Client: The target is a Toprim domain-containing protein from Peribacillus, possibly just one domain of it.

Target sequence: MENECSDKVLIVEGVTDKRKVTQILNEKLEIICTNGTISITRLDELVDELTDKDVYILVDADESGEKLRKKLLREMPNASHLYIDRVYRQVADAPLHHLADVLSAGKIEVKRG

Starting minibinder: NNEERKYQKSLREMYQERMSKIKEFIKSGKGPKDAEKFRKEFMDNFEKDFFRRFRRREGPRERFERLRKLLIRLIKKLLKRAAEANQ

Folding the sequences together gives this model.
């Protein structure tokens, strides 16, 4: 029996968000970008792919991010939801130390440093 | 809001409990007839447990049906994976 490298999956909106989170991660974790409006077909595929995973949602604190979060809440009740402080609006604009705190509160291992 | 966040947390915790039960069944090494019996009993127990915990929440029938569909997908996926590992 081999250990799976990642039982944790993080869903973010874009590649900038993914790159920023990758800078501070201290464990292997798959990051999926929705890249704009997610289609019904793509959402169903993600549900099938992620039913047995520890899923985390990190989206912008704006109208488009909240719309995406609501879709994911409805279809993935197994997901944990992470929130940036609304003052930053977007994950891309949040300081790295804030993102580290948000991820750490969700029990995702981050670099100290 | 806080009440919705608590509800979502409770649903996630229930899902994790159910996933652990499926994994325990798979580790028992029982055969296909036991898998059919397990699935029937598992889904009946899930329904009773869900409504016992959440009957007073907003929209419990719709949320039950969504979680039920997700659990059916989960059971099928994990049993298929276990069958493939035995080849």
């Amino acid at each position: 029996m081999e250990n799976e490298c990642s039982d944790k999956v993080l869903i973010v909106e874009g590649v900038t968000d993914k790159r920023k989170v990758t800078q501070i991660l201290n464990e292997k974790l798959e990051i999926i970008c929705t890249n704009g409006t997610i289609s019904i077909t793509r959402l169903d595929e993600l549900v099938d792919e992620l039913t047995d995973k520890d899923v985390y949602i990190l989206v912008d604190a704006d109208e488009s991010g909240e719309k995406l979060r609501k879709k994911l809440l409805r279809e993935m009740p197994n997901a944990s939801h992470l929130y940036i402080d609304r003052v930053y609006r977007q994950v891309a604009d949040a300081p790295l130390h804030h993102l580290a705190d948000v991820l750490s509160a969700g029990k995702i291992e981050v670099k100290r440093g | 809001n806080n009440e919705e966040r608590k509800y979502q947390k409770s649903l996630r915790e229930m899902y994790q409990e159910r996933m652990s039960k499926i994994k325990e069944f798979i580790k028992s090494g029982k055969g296909p007839k036991d898998a059919e019996k397990f699935r029937k009993e598992f889904m009946d127990n899930f329904e009773k447990d869900f409504f016992r915990r959440f009957r007073r929440r907003e929209g419990p029938r719709e949320r039950f049906e969504r979680l039920r569909k997700l659990l059916i997908r989960l059971i099928k996926k994990l049993l298929k994976r276990a069958a493939e590992a035995n080849q």

Consultant: Every structure here is a computed model, and every binding outcome is a prediction drawn from those models.

Client: What does R12F do in the first candidate?

Consultant: It is predicted to improve binding. Arg12, on the binder's first helix, lies against target Asn78 and Ser80 and hydrogen-bonds to the serine. Phenylalanine gives up that bond but keeps both neighbours and also reaches target Tyr56 and Ala79. A flat, nonpolar ring probably covers this patch of strand and loop better than a flexible, charged chain. Binder Gln8 also gains a hydrogen bond to target Tyr83, and binder Arg66 settles against target Glu75 and Pro77. This becomes the baseline.

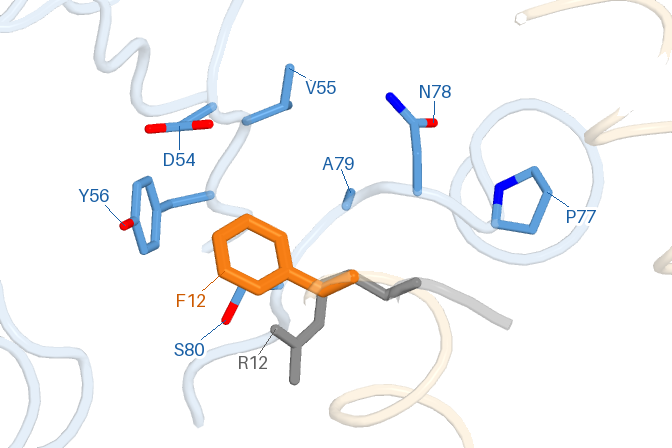
R12F near target Tyr56, Asn78, Ala79 and Ser80, with the old side chain gray, the new one orange and target residues blue. Throughout, dashed lines are the polar contacts of just the one model drawn; the discussion ignores those that don't recur across predictions.

Client: What about L11F/R66D?

Consultant: The pair is predicted to impair binding severely, leaving no reliable bound arrangement. In the baseline, binder Leu11 and Arg66 both touch target Pro77, and Arg66, on the third helix, forms a salt bridge with target Glu75. Aspartate would face that glutamate with a like charge, while phenylalanine might crowd the proline. Either could be responsible, and neither is kept.

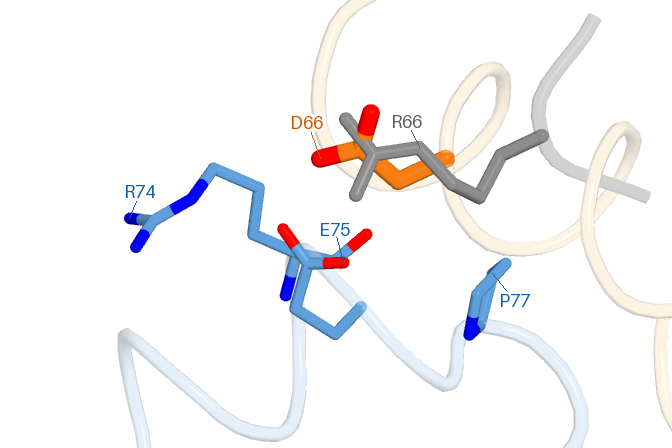
R66D overlaid on the baseline pose, near target Arg74, Glu75 and Pro77.

Client: And R81N?

Consultant: Here the prediction is sharply impaired binding, with no dependable placement on the target. Binder Arg81, late in the third helix, makes a salt bridge to target Asp52 in a loop. Short, neutral asparagine cannot supply that pairing, which likely explains the loss.

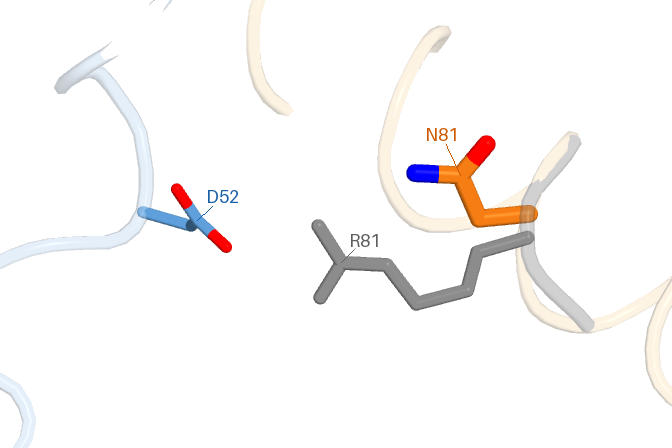
R81N overlaid on the baseline pose, near target Asp52.

Client: How does K77R/R81K fare?

Consultant: It is predicted to impair binding greatly, and the complex becomes uncertain. Binder Lys77 hydrogen-bonds to the backbone of target Glu49 and, like Arg81, pairs with target Asp52. The swap preserves charge, so the reach and shape of the charged groups may matter at one or both positions.

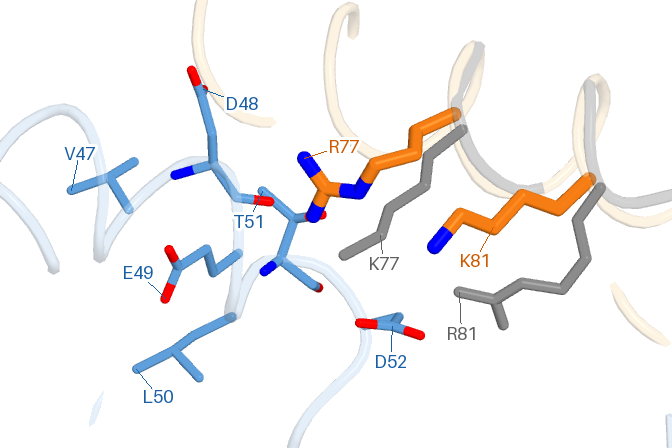
K77R/R81K overlaid on the baseline pose, near target Asp48, Glu49 and Asp52.

Client: What happens with K23R?

Consultant: Predicted binding is heavily impaired, and no clear binding mode emerges. Lys23, on the binder's first helix, only grazes target Asn3, Asp7 and Asp52. Arginine retains its charge, and such faint contacts do not explain the result.

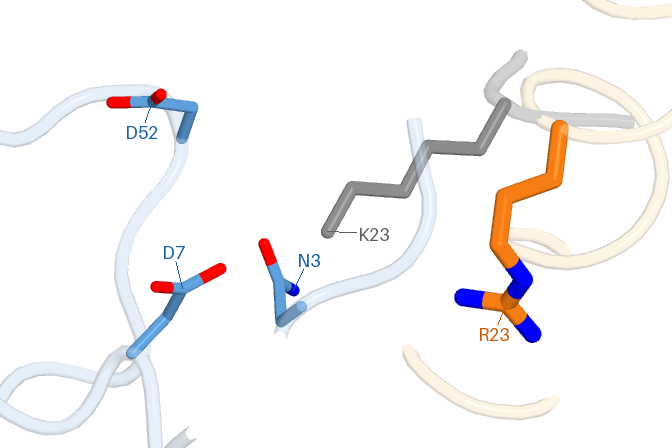
K23R overlaid on the baseline pose, near target Asn3, Asp7 and Asp52.

Client: Next is E4R/R73N.

Consultant: Together they are predicted to impair binding badly, with no trustworthy complex. Binder Glu4 merely brushes target Leu73, whereas binder Arg73 forms a salt bridge with Asp48 on a target helix. Losing that bridge is the more obvious suspect, though the charge reversal at position 4 could contribute.

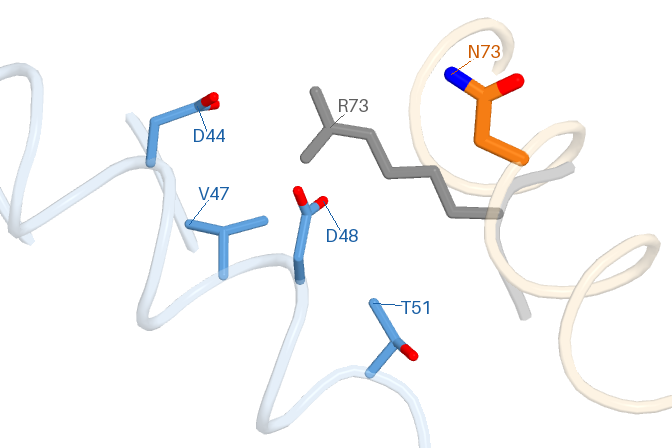
R73N overlaid on the baseline pose, near target Asp44, Val47 and Asp48.

Client: What does F12L/R81Y give?

Consultant: A large predicted impairment of binding, with the binder's position unresolved. Leucine offers less surface than the Phe12 ring to target Tyr56 and Asn78 through Ser80, and tyrosine cannot replace Arg81's salt bridge to target Asp52. Since R81N alone is so damaging, this says little about leucine itself.

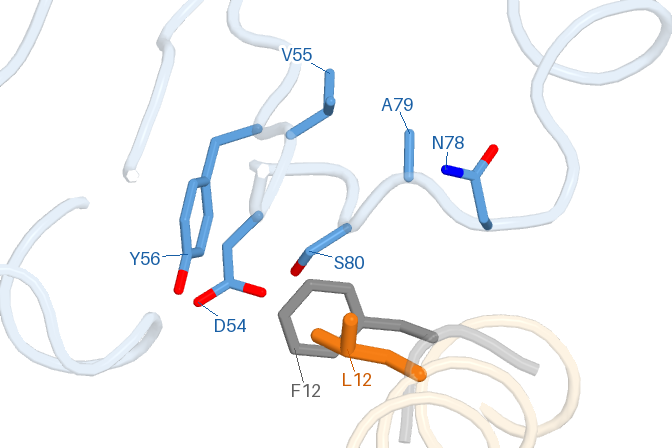
F12L overlaid on the baseline pose, near target Tyr56, Asn78, Ala79 and Ser80.

Client: And E4D/Y15W?

Consultant: This candidate is predicted to impair binding strongly. Binder Asp4 skims target Leu73 just as glutamate does. Tyr15, on the binder's first helix, hydrogen-bonds to the backbone of target Thr51 and rests against Thr51 and Asn78. Tryptophan loses that bond and sits against target Pro77 and Asn78.

Elsewhere, binder Phe12 loses target Tyr56 and Ser80, binder Gln8 trades its bond to target Tyr83 for one to the Ala79 backbone, and binder Tyr7 meets target Leu73. The bulkier ring may be displacing the helix, although the changes are not separated here.

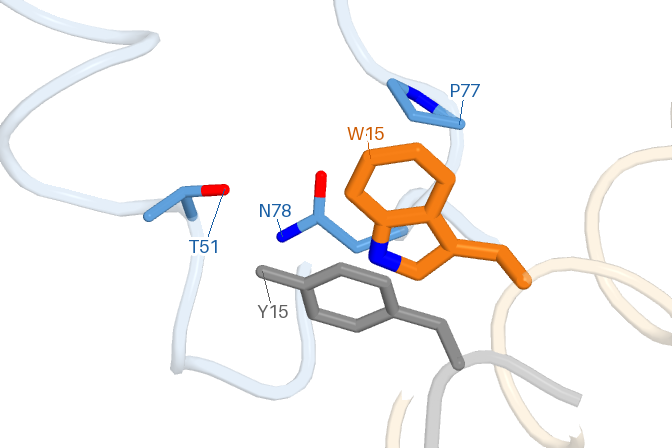
Y15W near target Thr51, Pro77 and Asn78.

Client: What about F12E?

Consultant: Binding is predicted to be greatly impaired, and the model finds no convincing fit. Glutamate removes the binder's ring from target Tyr56 and Ala79 and puts a negative charge near target Asp54. Both lost packing and repulsion are plausible causes.

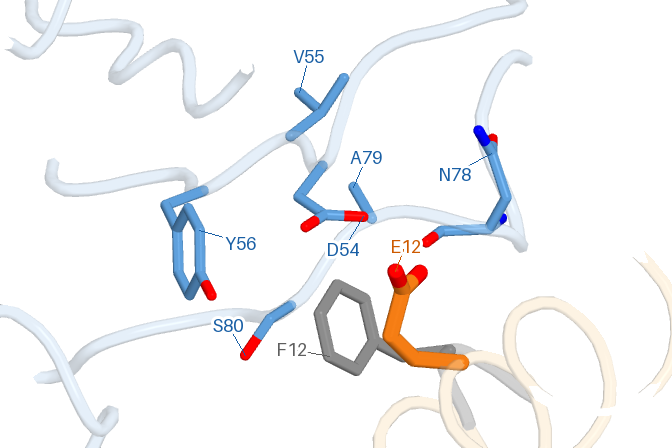
F12E overlaid on the baseline pose, near target Asp54, Tyr56 and Ala79.

Client: How about Q16N/L74N?

Consultant: These are predicted to impair binding severely, with no settled arrangement. Binder Gln16 hydrogen-bonds to target Asp54, and the shorter asparagine may fall short of it. Binder Leu74 leans on target Thr51 and Asp52, where a polar replacement would offer less nonpolar surface. Their shares of the loss are unknown.

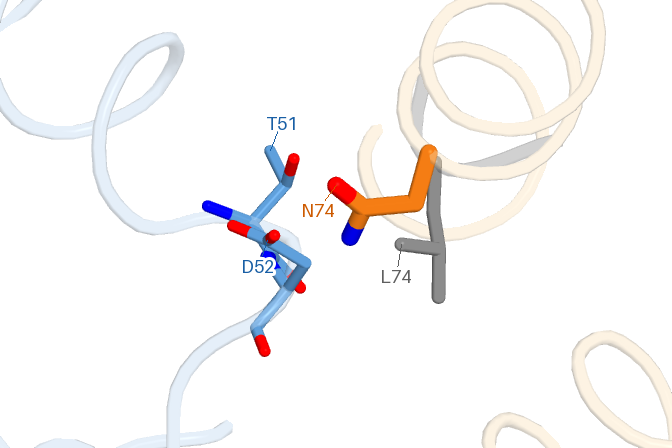
L74N overlaid on the baseline pose, near target Thr51 and Asp52.

Client: What comes of K27R/R66N?

Consultant: The models predict a major impairment of binding and cannot place the binder reliably. Binder Lys27 has no lasting contact with the target, so suspicion falls on position 66. Asparagine there lacks the charge to pair with target Glu75 and may be too short to cover Pro77.

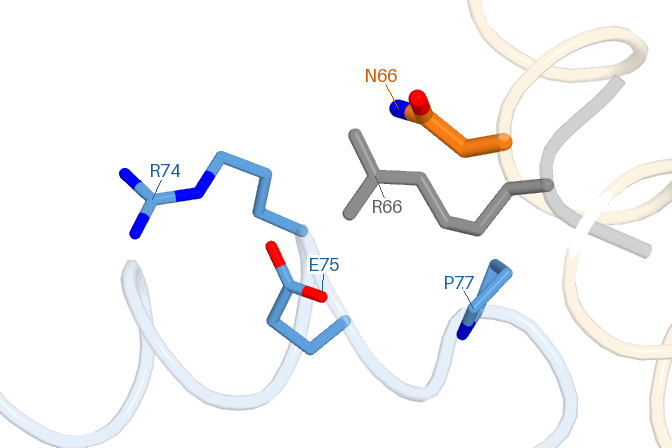
R66N near target Arg74, Glu75 and Pro77.

Client: And L67F?

Consultant: It is predicted to impair binding markedly, leaving the complex ill defined. Leu67, on the binder's third helix, nestles against target Pro77 and Asn78. Phenylalanine is also hydrophobic, so its larger, rigid shape is the likely difficulty.

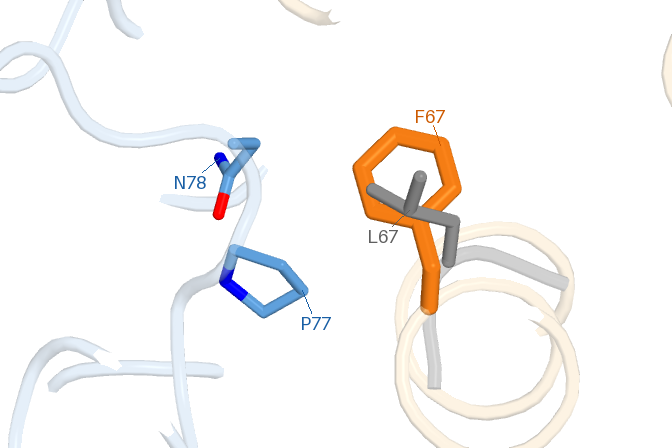
L67F overlaid on the baseline pose, near target Pro77 and Asn78.

Client: What does R5K do?

Consultant: The change is predicted to impair binding substantially, and no credible docking remains. Binder Arg5 lies against target Tyr83. Lysine keeps the charge but lacks arginine's flat guanidinium group, which may be what suits the aromatic ring.

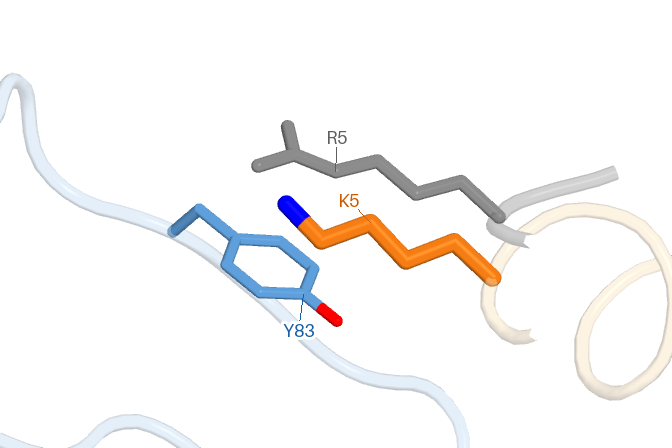
R5K overlaid on the baseline pose, near target Tyr83.

Client: How does R66M compare?

Consultant: Methionine is predicted to impair binding. It still touches target Pro77, but arginine's packing and salt bridge with target Glu75 disappear, and binder Leu11 loses its own contact with Pro77. A long nonpolar chain seems to do only part of arginine's job.

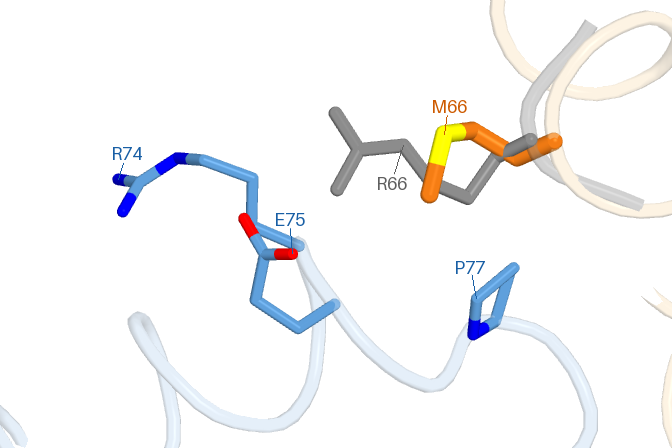
R66M near target Arg74, Glu75 and Pro77.

Client: And R66L?

Consultant: Leucine, too, is predicted to impair binding. It keeps target Pro77 and loses Glu75, and binder Leu11 again comes off the proline. Both nonpolar replacements retain a modelled complex, unlike the candidates carrying aspartate or asparagine, though those include other changes. The position appears to need packing and positive charge together.

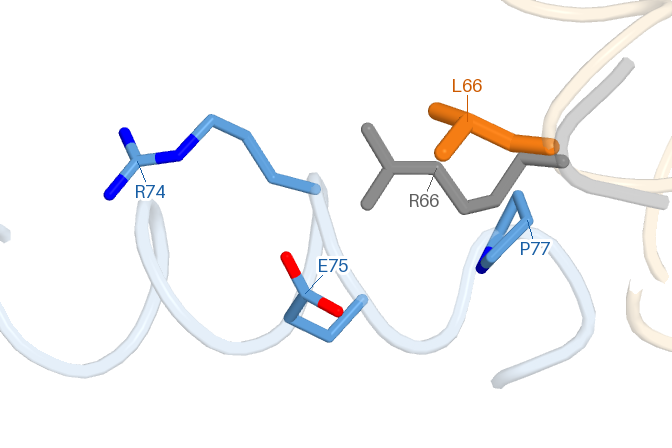
R66L near target Arg74, Glu75 and Pro77.

Client: What about M14L/K21R?

Consultant: This pair is predicted to improve binding. Both positions are on the binder's first helix, and neither touches the target consistently before or after. Binder Lys77 stops packing against target Asp52 but keeps the salt bridge. The contacts do not explain the gain. A steadier binder fold is possible, but neither change can be credited alone. Both join R12F in the new baseline.

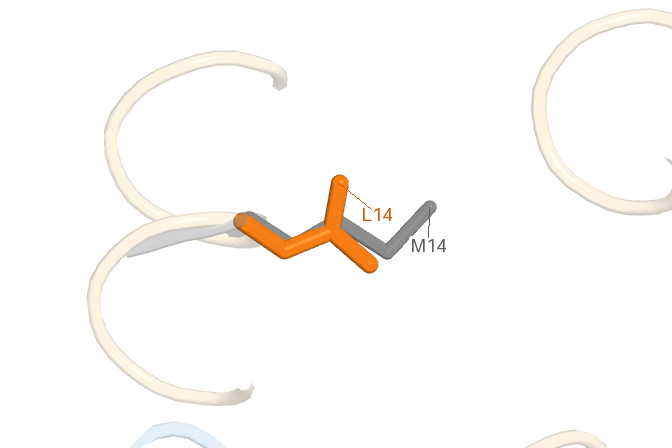
M14L, with no target residue close enough to be drawn.

Client: What happens with Y15W/R18Y?

Consultant: Against the new baseline, it is predicted to impair binding. Tryptophan stays on target Asn78 but loses tyrosine's hydrogen bond to the Thr51 backbone. Binder position 18 has no stable target contact with either side chain. Binder Leu11 also loses target Pro77, while binder Phe12 and Leu70 lose Asn78, suggesting a poorer fit along that loop.

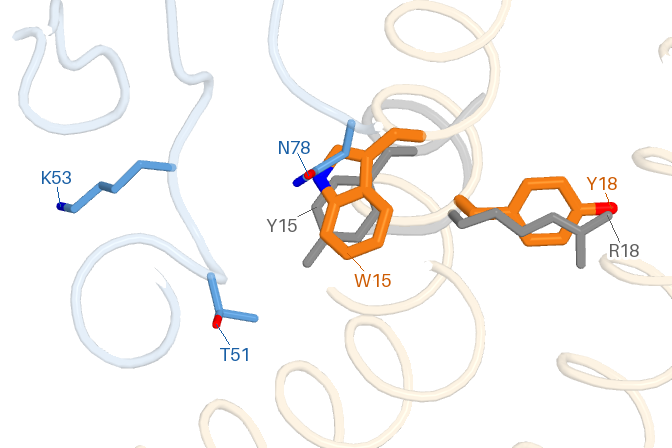
Y15W/R18Y near target Thr51, Lys53 and Asn78.

Client: And R5Q/E62R?

Consultant: Predicted binding is badly impaired, with no well-supported complex. Glutamine removes binder Arg5's guanidinium from target Tyr83, as lysine does. Binder Glu62 is only just in contact with target Arg74, but arginine there would bring like charges together. Either change could matter.

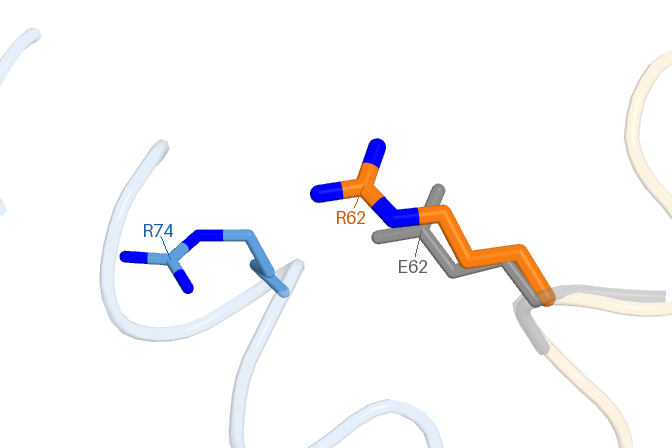
E62R overlaid on the baseline pose, near target Arg74.

Client: What does Y15W do by itself?

Consultant: It is predicted to impair binding severely, and the binder has no reliable placement. Tryptophan lacks the hydroxyl that probably makes Tyr15's bond to the target Thr51 backbone, and it needs more room beside target Asn78. That fits every candidate carrying it, although the contacts do not explain why the loss is milder alongside R18Y.

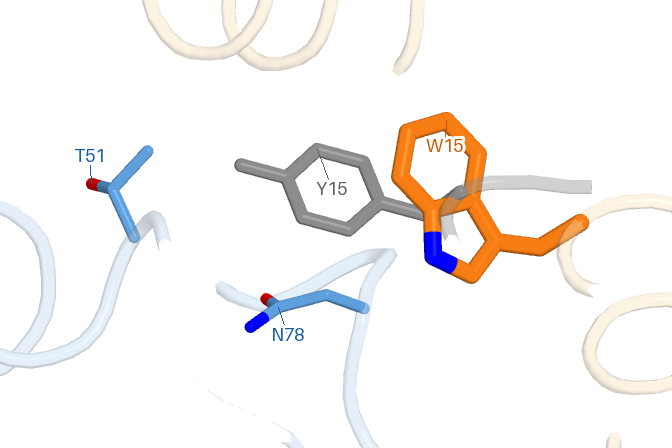
Y15W near target Thr51 and Asn78.

Client: Which design comes out best?

Consultant: The one carrying R12F/M14L/K21R, which is predicted to bind far better than the starting design and has a confidently modelled interface.

Final sequence: NNEERKYQKSLFELYQERMSRIKEFIKSGKGPKDAEKFRKEFMDNFEKDFFRRFRRREGPRERFERLRKLLIRLIKKLLKRAAEANQ

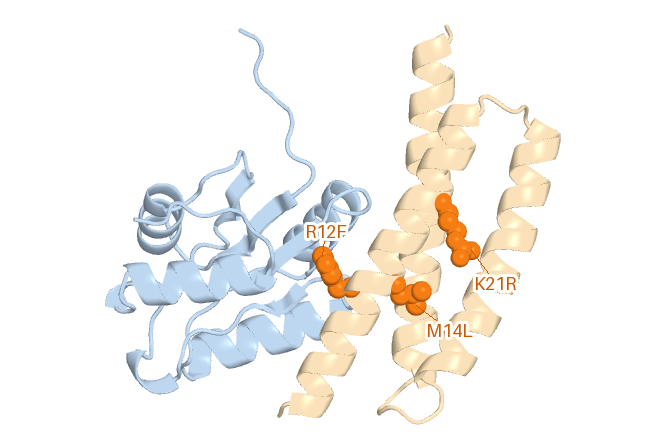
The whole final complex, with the target pale blue, the binder pale orange and side chains that differ from the start as orange spheres.

Client: So what does this target want from a binder?

Consultant: On the binder's first helix, the predictions favor phenylalanine at 12 over target Tyr56 and Asn78 through Ser80, tyrosine at 15 bonding to the target Thr51 backbone, and arginine at 5 against target Tyr83. Binder Gln8 and Gln16 add hydrogen bonds to target Tyr83 and Asp54.

On the third helix, they favor long, positive side chains facing the target's acids: binder Arg66 with Glu75, Arg73 with Asp48, and Lys77 and Arg81 with Asp52. Binder leucines at 11, 67, 70 and 74 cover the target loops around Pro77, Asn78 and Thr51. The evidence is most direct at binder positions 5, 12, 15, 66, 67 and 81, which are each changed alone.

The predictions argue against removing those positive charges, placing an acid at 12, or enlarging the side chains at 15 and 67. They also advise caution with lysine and arginine swaps, since R5K and K23R each carry a large predicted cost despite keeping the charge.